Student: The target is a MerR-type helix-turn-helix domain protein from Bacillota, and the binder is a nanobody.

Target sequence: MTISEVSTKFDLSQDTLRYYERIGLIPPVNRNKNGIREYTEEDCKWVDFIKCMRQSAGLPVEVLIEYVGLFQQGGPED

Starting nanobody: QVQLVESGGGLVQPGGSLRLSCAASGFTSSIPLIYWVRQAPGKGPEWLSHMTLNGRTSKYTDSVKGRFTISRDNAKNTLYLQMNSLKPDDTAVYYCVALSPYSPPGYYWGQGTQVTVSS

Predicted structure:
């Protein structure tokens, strides 16, 4: 999915999605051959989860960044 | 099946102390990230504290720093919150929240334990 499609699906601005990736609130999104962000099904699960935790559960950004970082160590970790 | 069970709540006078427990079960390979959250009547959830998985760093929201202490028993998969110098403003339902250590990402809430601080 493109950033525009993800933005529409999750009701988040494209700037918000870029910000989430920049600060580590979601894992890095791969780019295609043309340098365009290509969101996978897994990337969309992260976007949905982070939106839910920010809006519904009230968890601070720094807590969620720590959580995302644990997954970037080569897979699910304690 | 993943379960979180909070306990230790109750009625206490201002200045008093309580120790909350959160027993986590159903996680098969990794110790989850567990946080304390509270929700006062008519308010949204407020994150209070968490501990890193290695147990070396503890973080607190400003309103509870110096009064609350988080600790963890990894052998029992149990998280504790020692609450001292309690104030009427601390009255809330206290929850633990576990963030899944497994892909895809996810979360679990416990049933909550009521803490009431009143004279």
């Amino acid at each position: 999915m493109t950033i525009s499609e993800v933005s529409t699906k999750f009701d988040l601005s494209q700037d918000t999605l870029r910000y989430y990736e920049r600060i580590g609130l979601i894992p890095p999104v791969n780019r295609n051959k043309n340098g365009i962000r290509e969101y996978t099904e897994e990337d969309c699960k992260w976007v949905d989860f982070i939106k839910c935790m920010r809006q519904s559960a009230g968890l601070p950004v720094e807590v969620l960044i720590e959580y995302v970082g644990l997954f970037q160590q080569g897979g699910p970790e304690d | 099946q993943v379960q979180l069970v909070e306990s230790g709540g109750g009625l206490v006078q201002p200045g008093g102390s309580l120790r909350l427990s959160c027993a986590a079960s159903g996680f098969t390979s990794s110790i989850p990230l567990i946080y304390w959250v509270r929700q006062a009547p008519g308010k949204g959830p407020e994150w209070l504290s968490h501990m890193t998985l290695n147990g070396r760093t503890s973080k607190y929201t400003d309103s509870v720093k110096g009064r609350f202490t988080i600790s963890r028993d990894n052998a029992k998969n149990t998280l504790y919150l020692q609450m001292n110098s309690l104030k009427p403003d601390d009255t809330a339902v206290y929850y633990c929240v576990a963030l899944s250590p497994y892909s895809p990402p996810g979360y679990y809430w416990g049933q909550g334990t009521q803490v009431t601080v009143s004279s």

Where is the site?

Tutor: It is a largely helical surface spanning the target's Glu42 to Phe71, plus its terminal Asp78. Numbering is sequential along each chain, not by an antibody scheme. All structures and outcomes here are computed estimates that only experiments could confirm.

Student: Each variant substitutes nanobody residues in the parent, the best design so far. What comes of I31L in CDR1 with L99H and P104Y in CDR3?

Tutor: Predicted affinity is lower, and the variant cannot be placed reliably. In the parent, Leu99 meets target Tyr67, Pro104 meets target Lys45, and Ile31 makes no lasting contact. Polar histidine or bulky tyrosine may fit poorly.

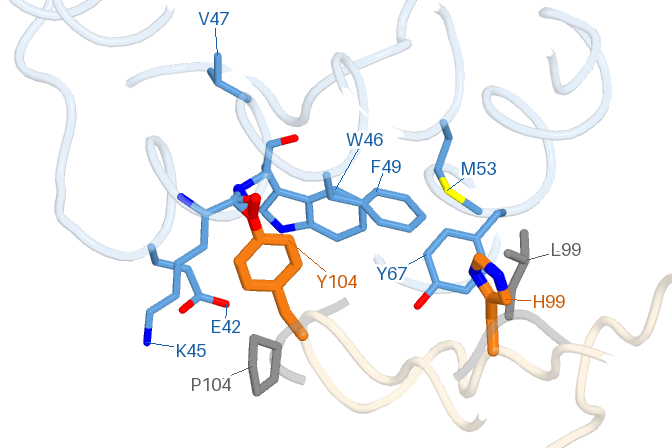
L99H and P104Y near target Lys45, Phe49 and Tyr67, with old side chains gray, new ones orange and target residues blue. Throughout, dashed lines are the polar contacts of just the one model drawn; a bond that most other predictions lack is treated as absent in the text.

Student: And S30R, Y35R and P105K?

Tutor: This is expected to be a weaker binder, and its pose is uncertain. Ser30 lies by target Asp78, Tyr35 by target Val63, and Pro105 against target Trp46, Phe49 and Tyr67. Charges probably suit the latter two, hydrophobic spots badly.

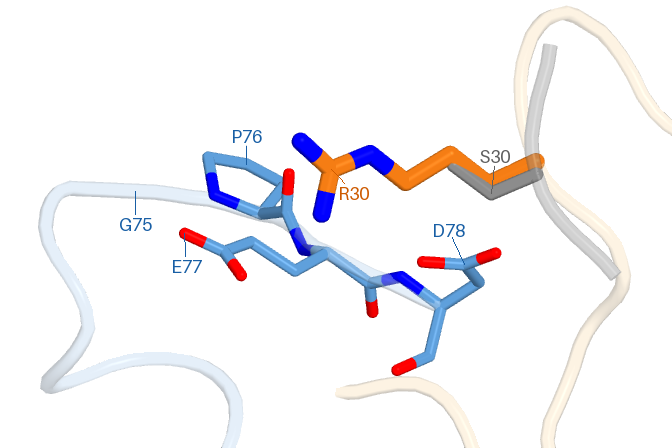
S30R, overlaid on the parent's pose, near target Glu77 and Asp78.

Student: What about L53R in CDR2 with S103F?

Tutor: The variant is superior by the score and becomes the parent. Arg53 still meets target Leu70 and adds a backbone hydrogen bond with target Glu66. Phe103 trades serine's hydrogen bond to target Glu42 for packing against Glu42, Lys45 and Trp46. The gains seem to outweigh losing the binder's Trp47 contact with Val63 and His50 bond to Glu66.

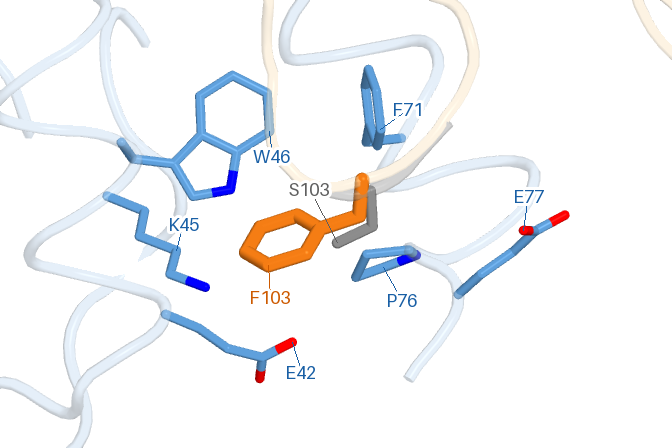
S103F beside target Glu42, Lys45 and Trp46.

Student: How do L33I, T52S and G106D fare?

Tutor: Predicted affinity is higher, so all three stay. The contacts don't show why: Ile33 meets target Glu66, Tyr67 and Leu70 as leucine did, Asp106 keeps glycine's backbone bond to Tyr67, and Ser52 touches Glu66 less than threonine did.

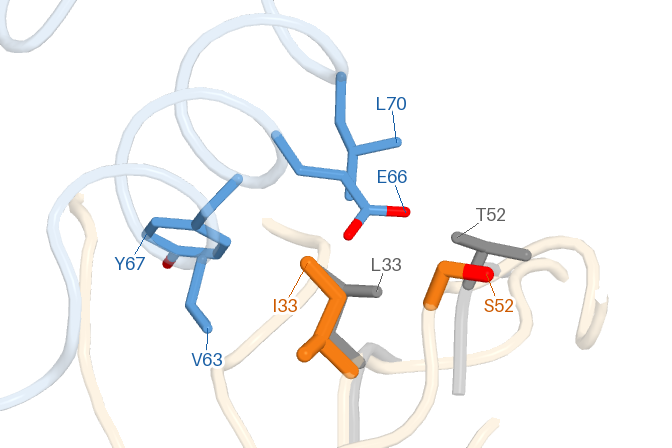
L33I and T52S near target Glu66, Tyr67 and Leu70.

Student: What do L99E and D106E do?

Tutor: They give a far lower predicted affinity, and no dependable pose. Both positions adjoin target Tyr67. Glutamate at 106 merely lengthens an acid, so the likelier problem is a charge at 99, in hydrophobic surroundings.

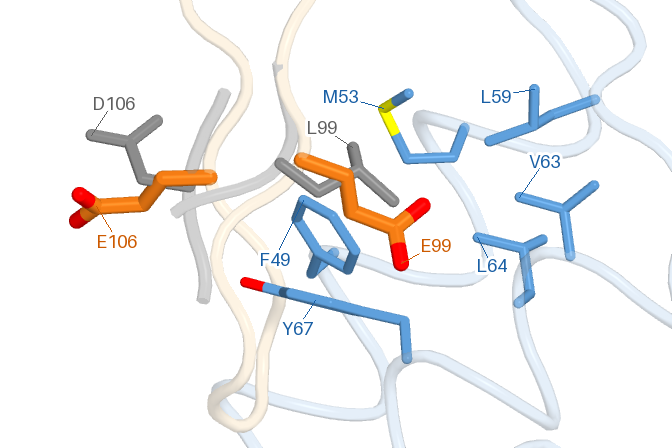
L99E and D106E, overlaid on the parent's pose, near target Phe49, Met53 and Tyr67.

Student: And L99A alone?

Tutor: It is expected to be a stronger binder and is carried forward. Alanine still reaches target Tyr67, although Asp106 loses its backbone bond there. The binder's Tyr35 gains target Met53 and Val63, and its Val37 gains target Ala57. The smaller side chain may let the surfaces settle closer.

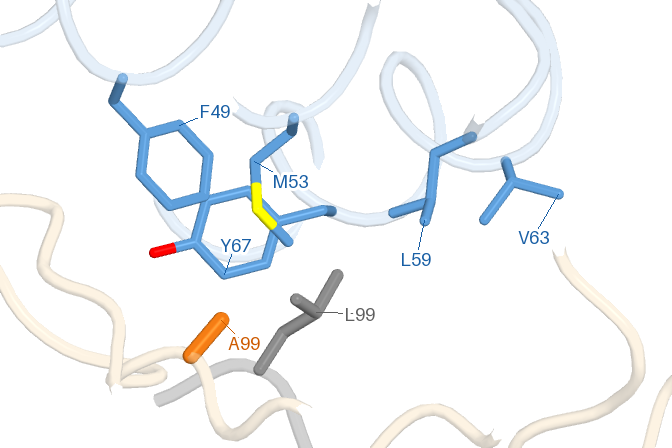
L99A among target Phe49, Met53 and Tyr67.

Student: What happens with A99D and Y107I?

Tutor: By the score this is far inferior, and its placement is unresolved. It puts an acid where Ala99 meets target Tyr67 and removes the ring lying against target Phe49, Cys52 and Met53. Either could be costly.

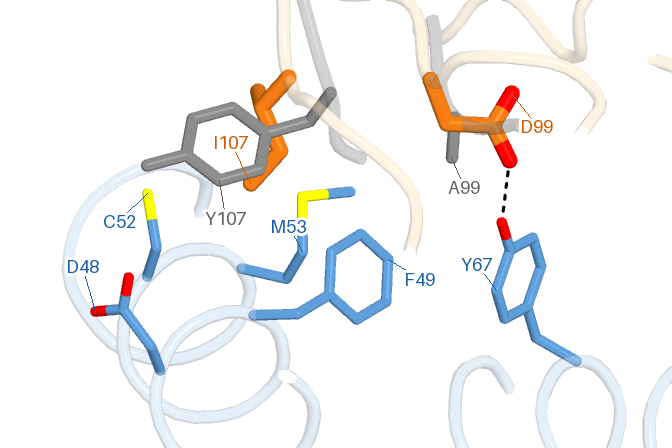
Y107I and A99D near target Phe49, Cys52, Met53 and Tyr67.

Student: How about I33R, V97L and D106Y?

Tutor: Expect a much weaker binder. Arg33 forms salt bridges with target Glu66 and Asp78, but gives up isoleucine's packing against Tyr67 and Leu70. Leu97 retains target Met53, and Tyr106 only grazes target Phe49. The binder's Tyr35 loses Met53 and its Val37 loses Ala57, while Pro104 gains target Lys45. Salt bridges apparently don't repay the lost hydrophobic fit.

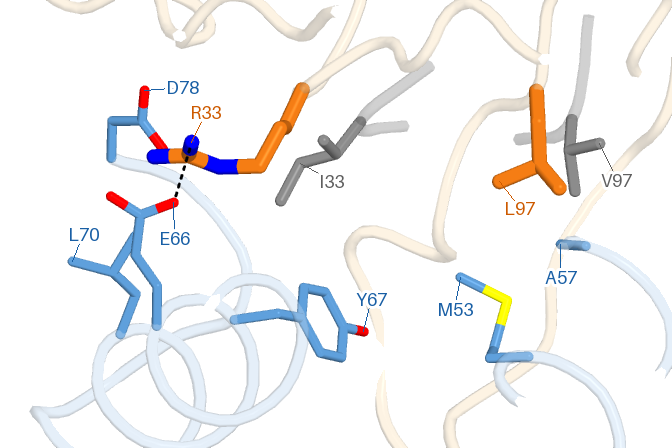
I33R and V97L near target Met53, Glu66, Leu70 and Asp78.

Student: And the aromatic swaps Y35F and Y107W?

Tutor: Predicted affinity is much lower. Tyr35 touches target Met53, Leu59 and Val63, whereas phenylalanine keeps only Leu59. Trp107 retains tyrosine's partners, but the binder's Phe103 loses target Phe71 and its Pro105 loses target Tyr67. The larger ring may displace CDR3.

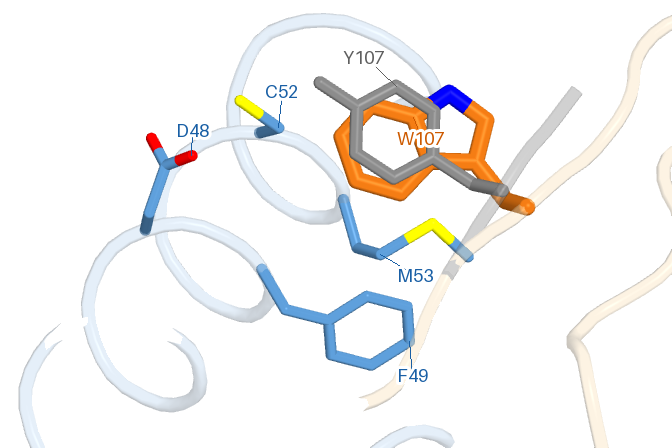
Y107W against target Phe49, Cys52 and Met53.

Student: What of V97P with Y102F?

Tutor: The score is essentially unchanged, and the parent stays. Proline drops valine's contact with target Met53, while either ring at 102 just brushes target Phe71. Neither side chain seems critical.

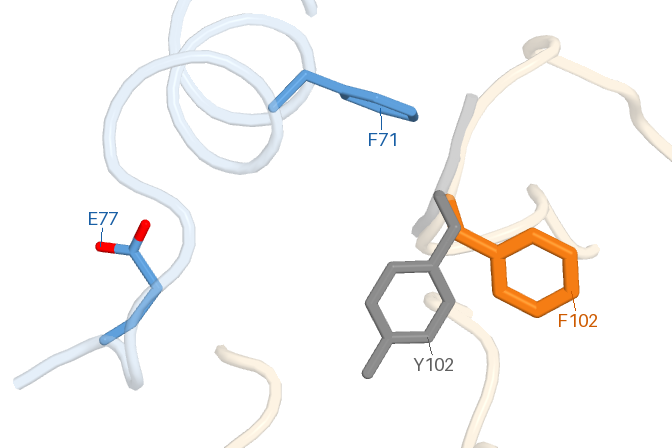
Y102F near target Phe71 and Glu77.

Student: And Y35F with D106V?

Tutor: That variant is far inferior by the score. Phe35 again keeps only target Leu59, and Val106, like aspartate, hardly engages. The binder's Ile33, His50 and Val97 lose target Leu70, Glu66 and Met53, respectively. The repeat suggests Tyr35's hydroxyl matters, though Y35F never appears alone.

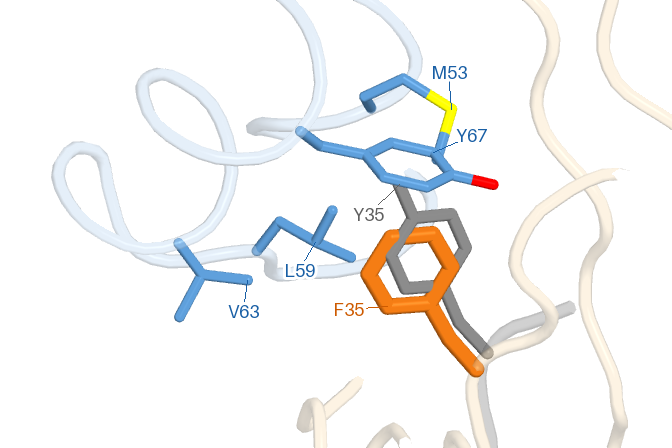
Y35F near target Met53, Leu59 and Val63.

Student: Where do N54K and Y107H lead?

Tutor: To higher predicted affinity, and a new parent. His107 keeps target Phe49, Cys52 and Met53 with a smaller ring. Asn54 had no stable partner, but Lys54 contacts target Asp78, including a backbone hydrogen bond, and the binder's Ser52 and Arg56 bond to it too. Positive charge plausibly suits that acidic end, though either substitution could be responsible.

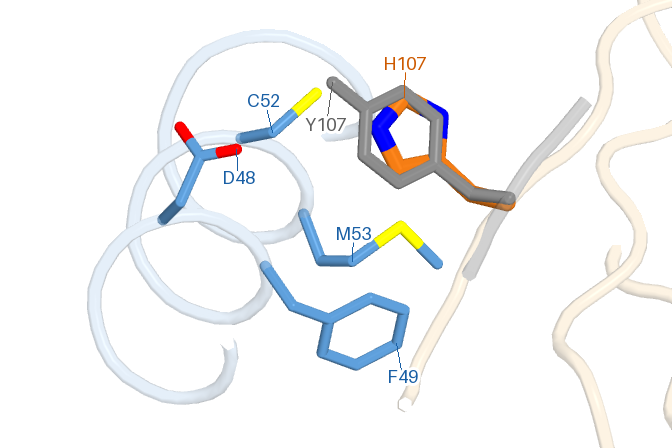
Y107H against target Phe49, Cys52 and Met53.

Student: What about G55V and P104S?

Tutor: The pair is expected to make a far weaker binder, with no trustworthy pose. Gly55's backbone bonds to target Asp78, and Pro104 skims target Lys45. Glycine permits unusual turns and proline stiffens loops, so loop shape may suffer.

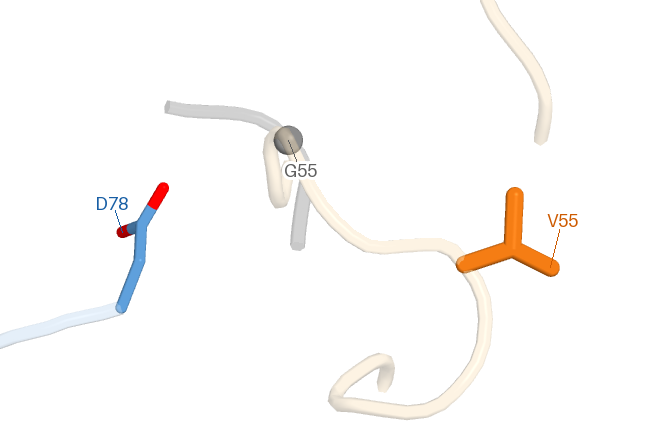
G55V, overlaid on the parent's pose, near target Asp78.

Student: And P101V, Y102R and F103T?

Tutor: This variant is superior by the score and takes over as parent. Where proline only grazed target Phe71, Val101 rests against Leu70 and Phe71. Arg102 stays peripheral, and Thr103 loosens phenylalanine's hold on target Glu42, Trp46 and Phe71. Valine's hydrophobic contact may more than compensate.

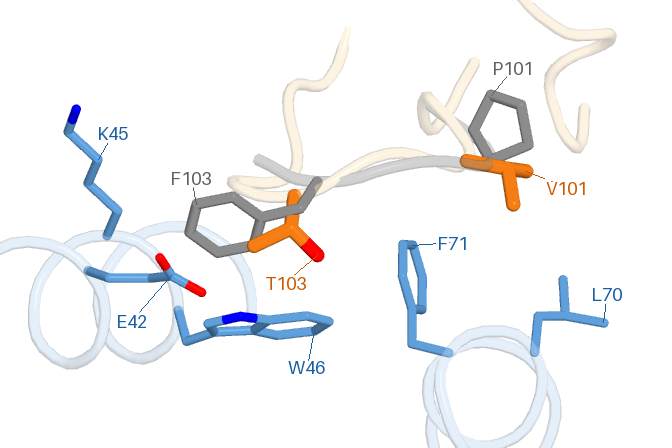
F103T and P101V near target Glu42, Trp46, Leu70 and Phe71.

Student: How do R53N and R102L compare?

Tutor: Predicted affinity is about level, so neither is kept. Asn53 meets target Leu70 instead of brushing Asp78, and Leu102 loses a faint touch on target Phe71. The binder's Ile33 and Pro104 gain contacts while its Tyr35 and Val101 lose some, perhaps cancelling out.

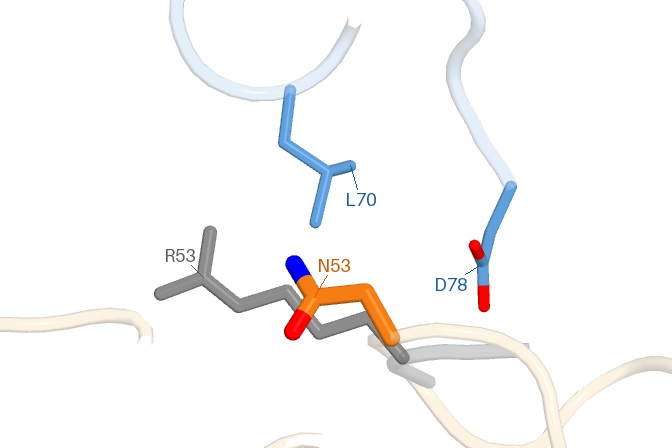
R53N near target Leu70 and Asp78.

Student: And K54S, A99L and T103G?

Tutor: Together they are inferior by the score. Ser54 hydrogen-bonds to target Asp78, which Lys54 no longer holds steadily in this parent, and Gly103 sheds only light contacts. Leu99 adds target Met53 to alanine's Phe49 and Tyr67, but the binder's Tyr35 and Val97 lose Met53 and its Val37 loses target Ala57. Leucine probably crowds its neighbors, as L99A suggested.

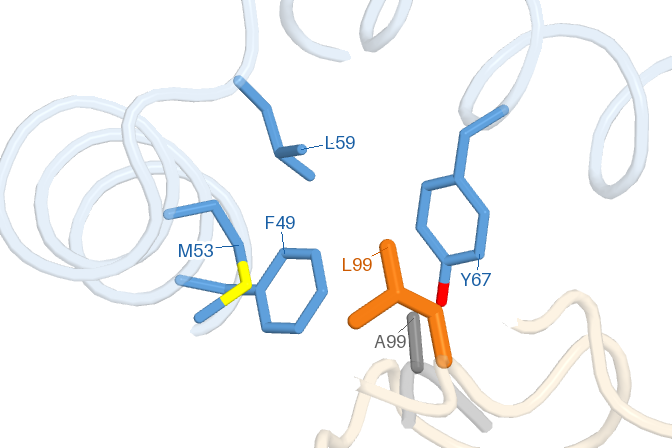
A99L among target Phe49, Met53 and Tyr67.

Student: Which design is best overall?

Tutor: The one carrying L33I, T52S, L53R, N54K, L99A, P101V, Y102R, F103T (originally serine), G106D and Y107H. Its interface is confidently modelled, and it is expected to be a far stronger binder than the start.

Final sequence: QVQLVESGGGLVQPGGSLRLSCAASGFTSSIPIIYWVRQAPGKGPEWLSHMSRKGRTSKYTDSVKGRFTISRDNAKNTLYLQMNSLKPDDTAVYYCVAASVRTPPDHYWGQGTQVTVSS

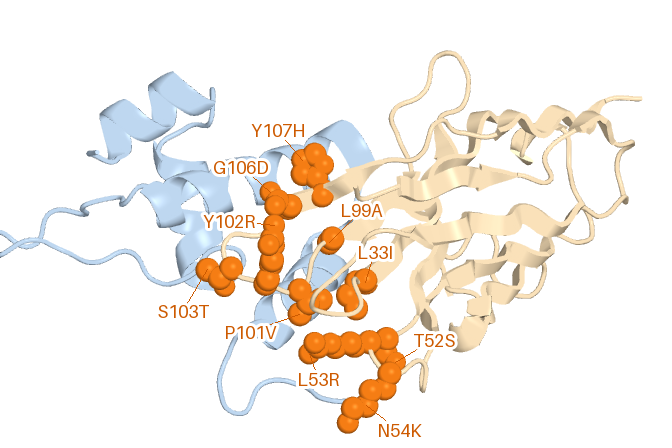
The final complex, with the target pale blue, the binder pale orange and side chains that differ from the start as orange spheres.

Student: What does this target want from a binder?

Tutor: The predictions favor close, mostly hydrophobic packing. At the center they favor small Ala99 against target Phe49 and Tyr67, Tyr35 against target Met53, Leu59 and Val63, Pro105 against the target's aromatics, and a modest ring at 107 over target Phe49, Cys52 and Met53. The branched Ile33 and Val101 cover target Leu70, with Val101 also reaching Phe71.

The nanobody's framework residues Val37, Pro45, Trp47 and Trp109 cover the target from Ser56 to Pro60. Its polar links are His50 and Lys59 to target Glu66, and Ser100's backbone bond with target Tyr67. Positions 53 and 102 appear tolerant.

The predictions argue against bulk at 99 and, less certainly because those substitutions came in groups, against charge at 33, 35, 99 or 105, removing Tyr35's hydroxyl, isoleucine or tryptophan at 107, and replacing Gly55 or Pro104.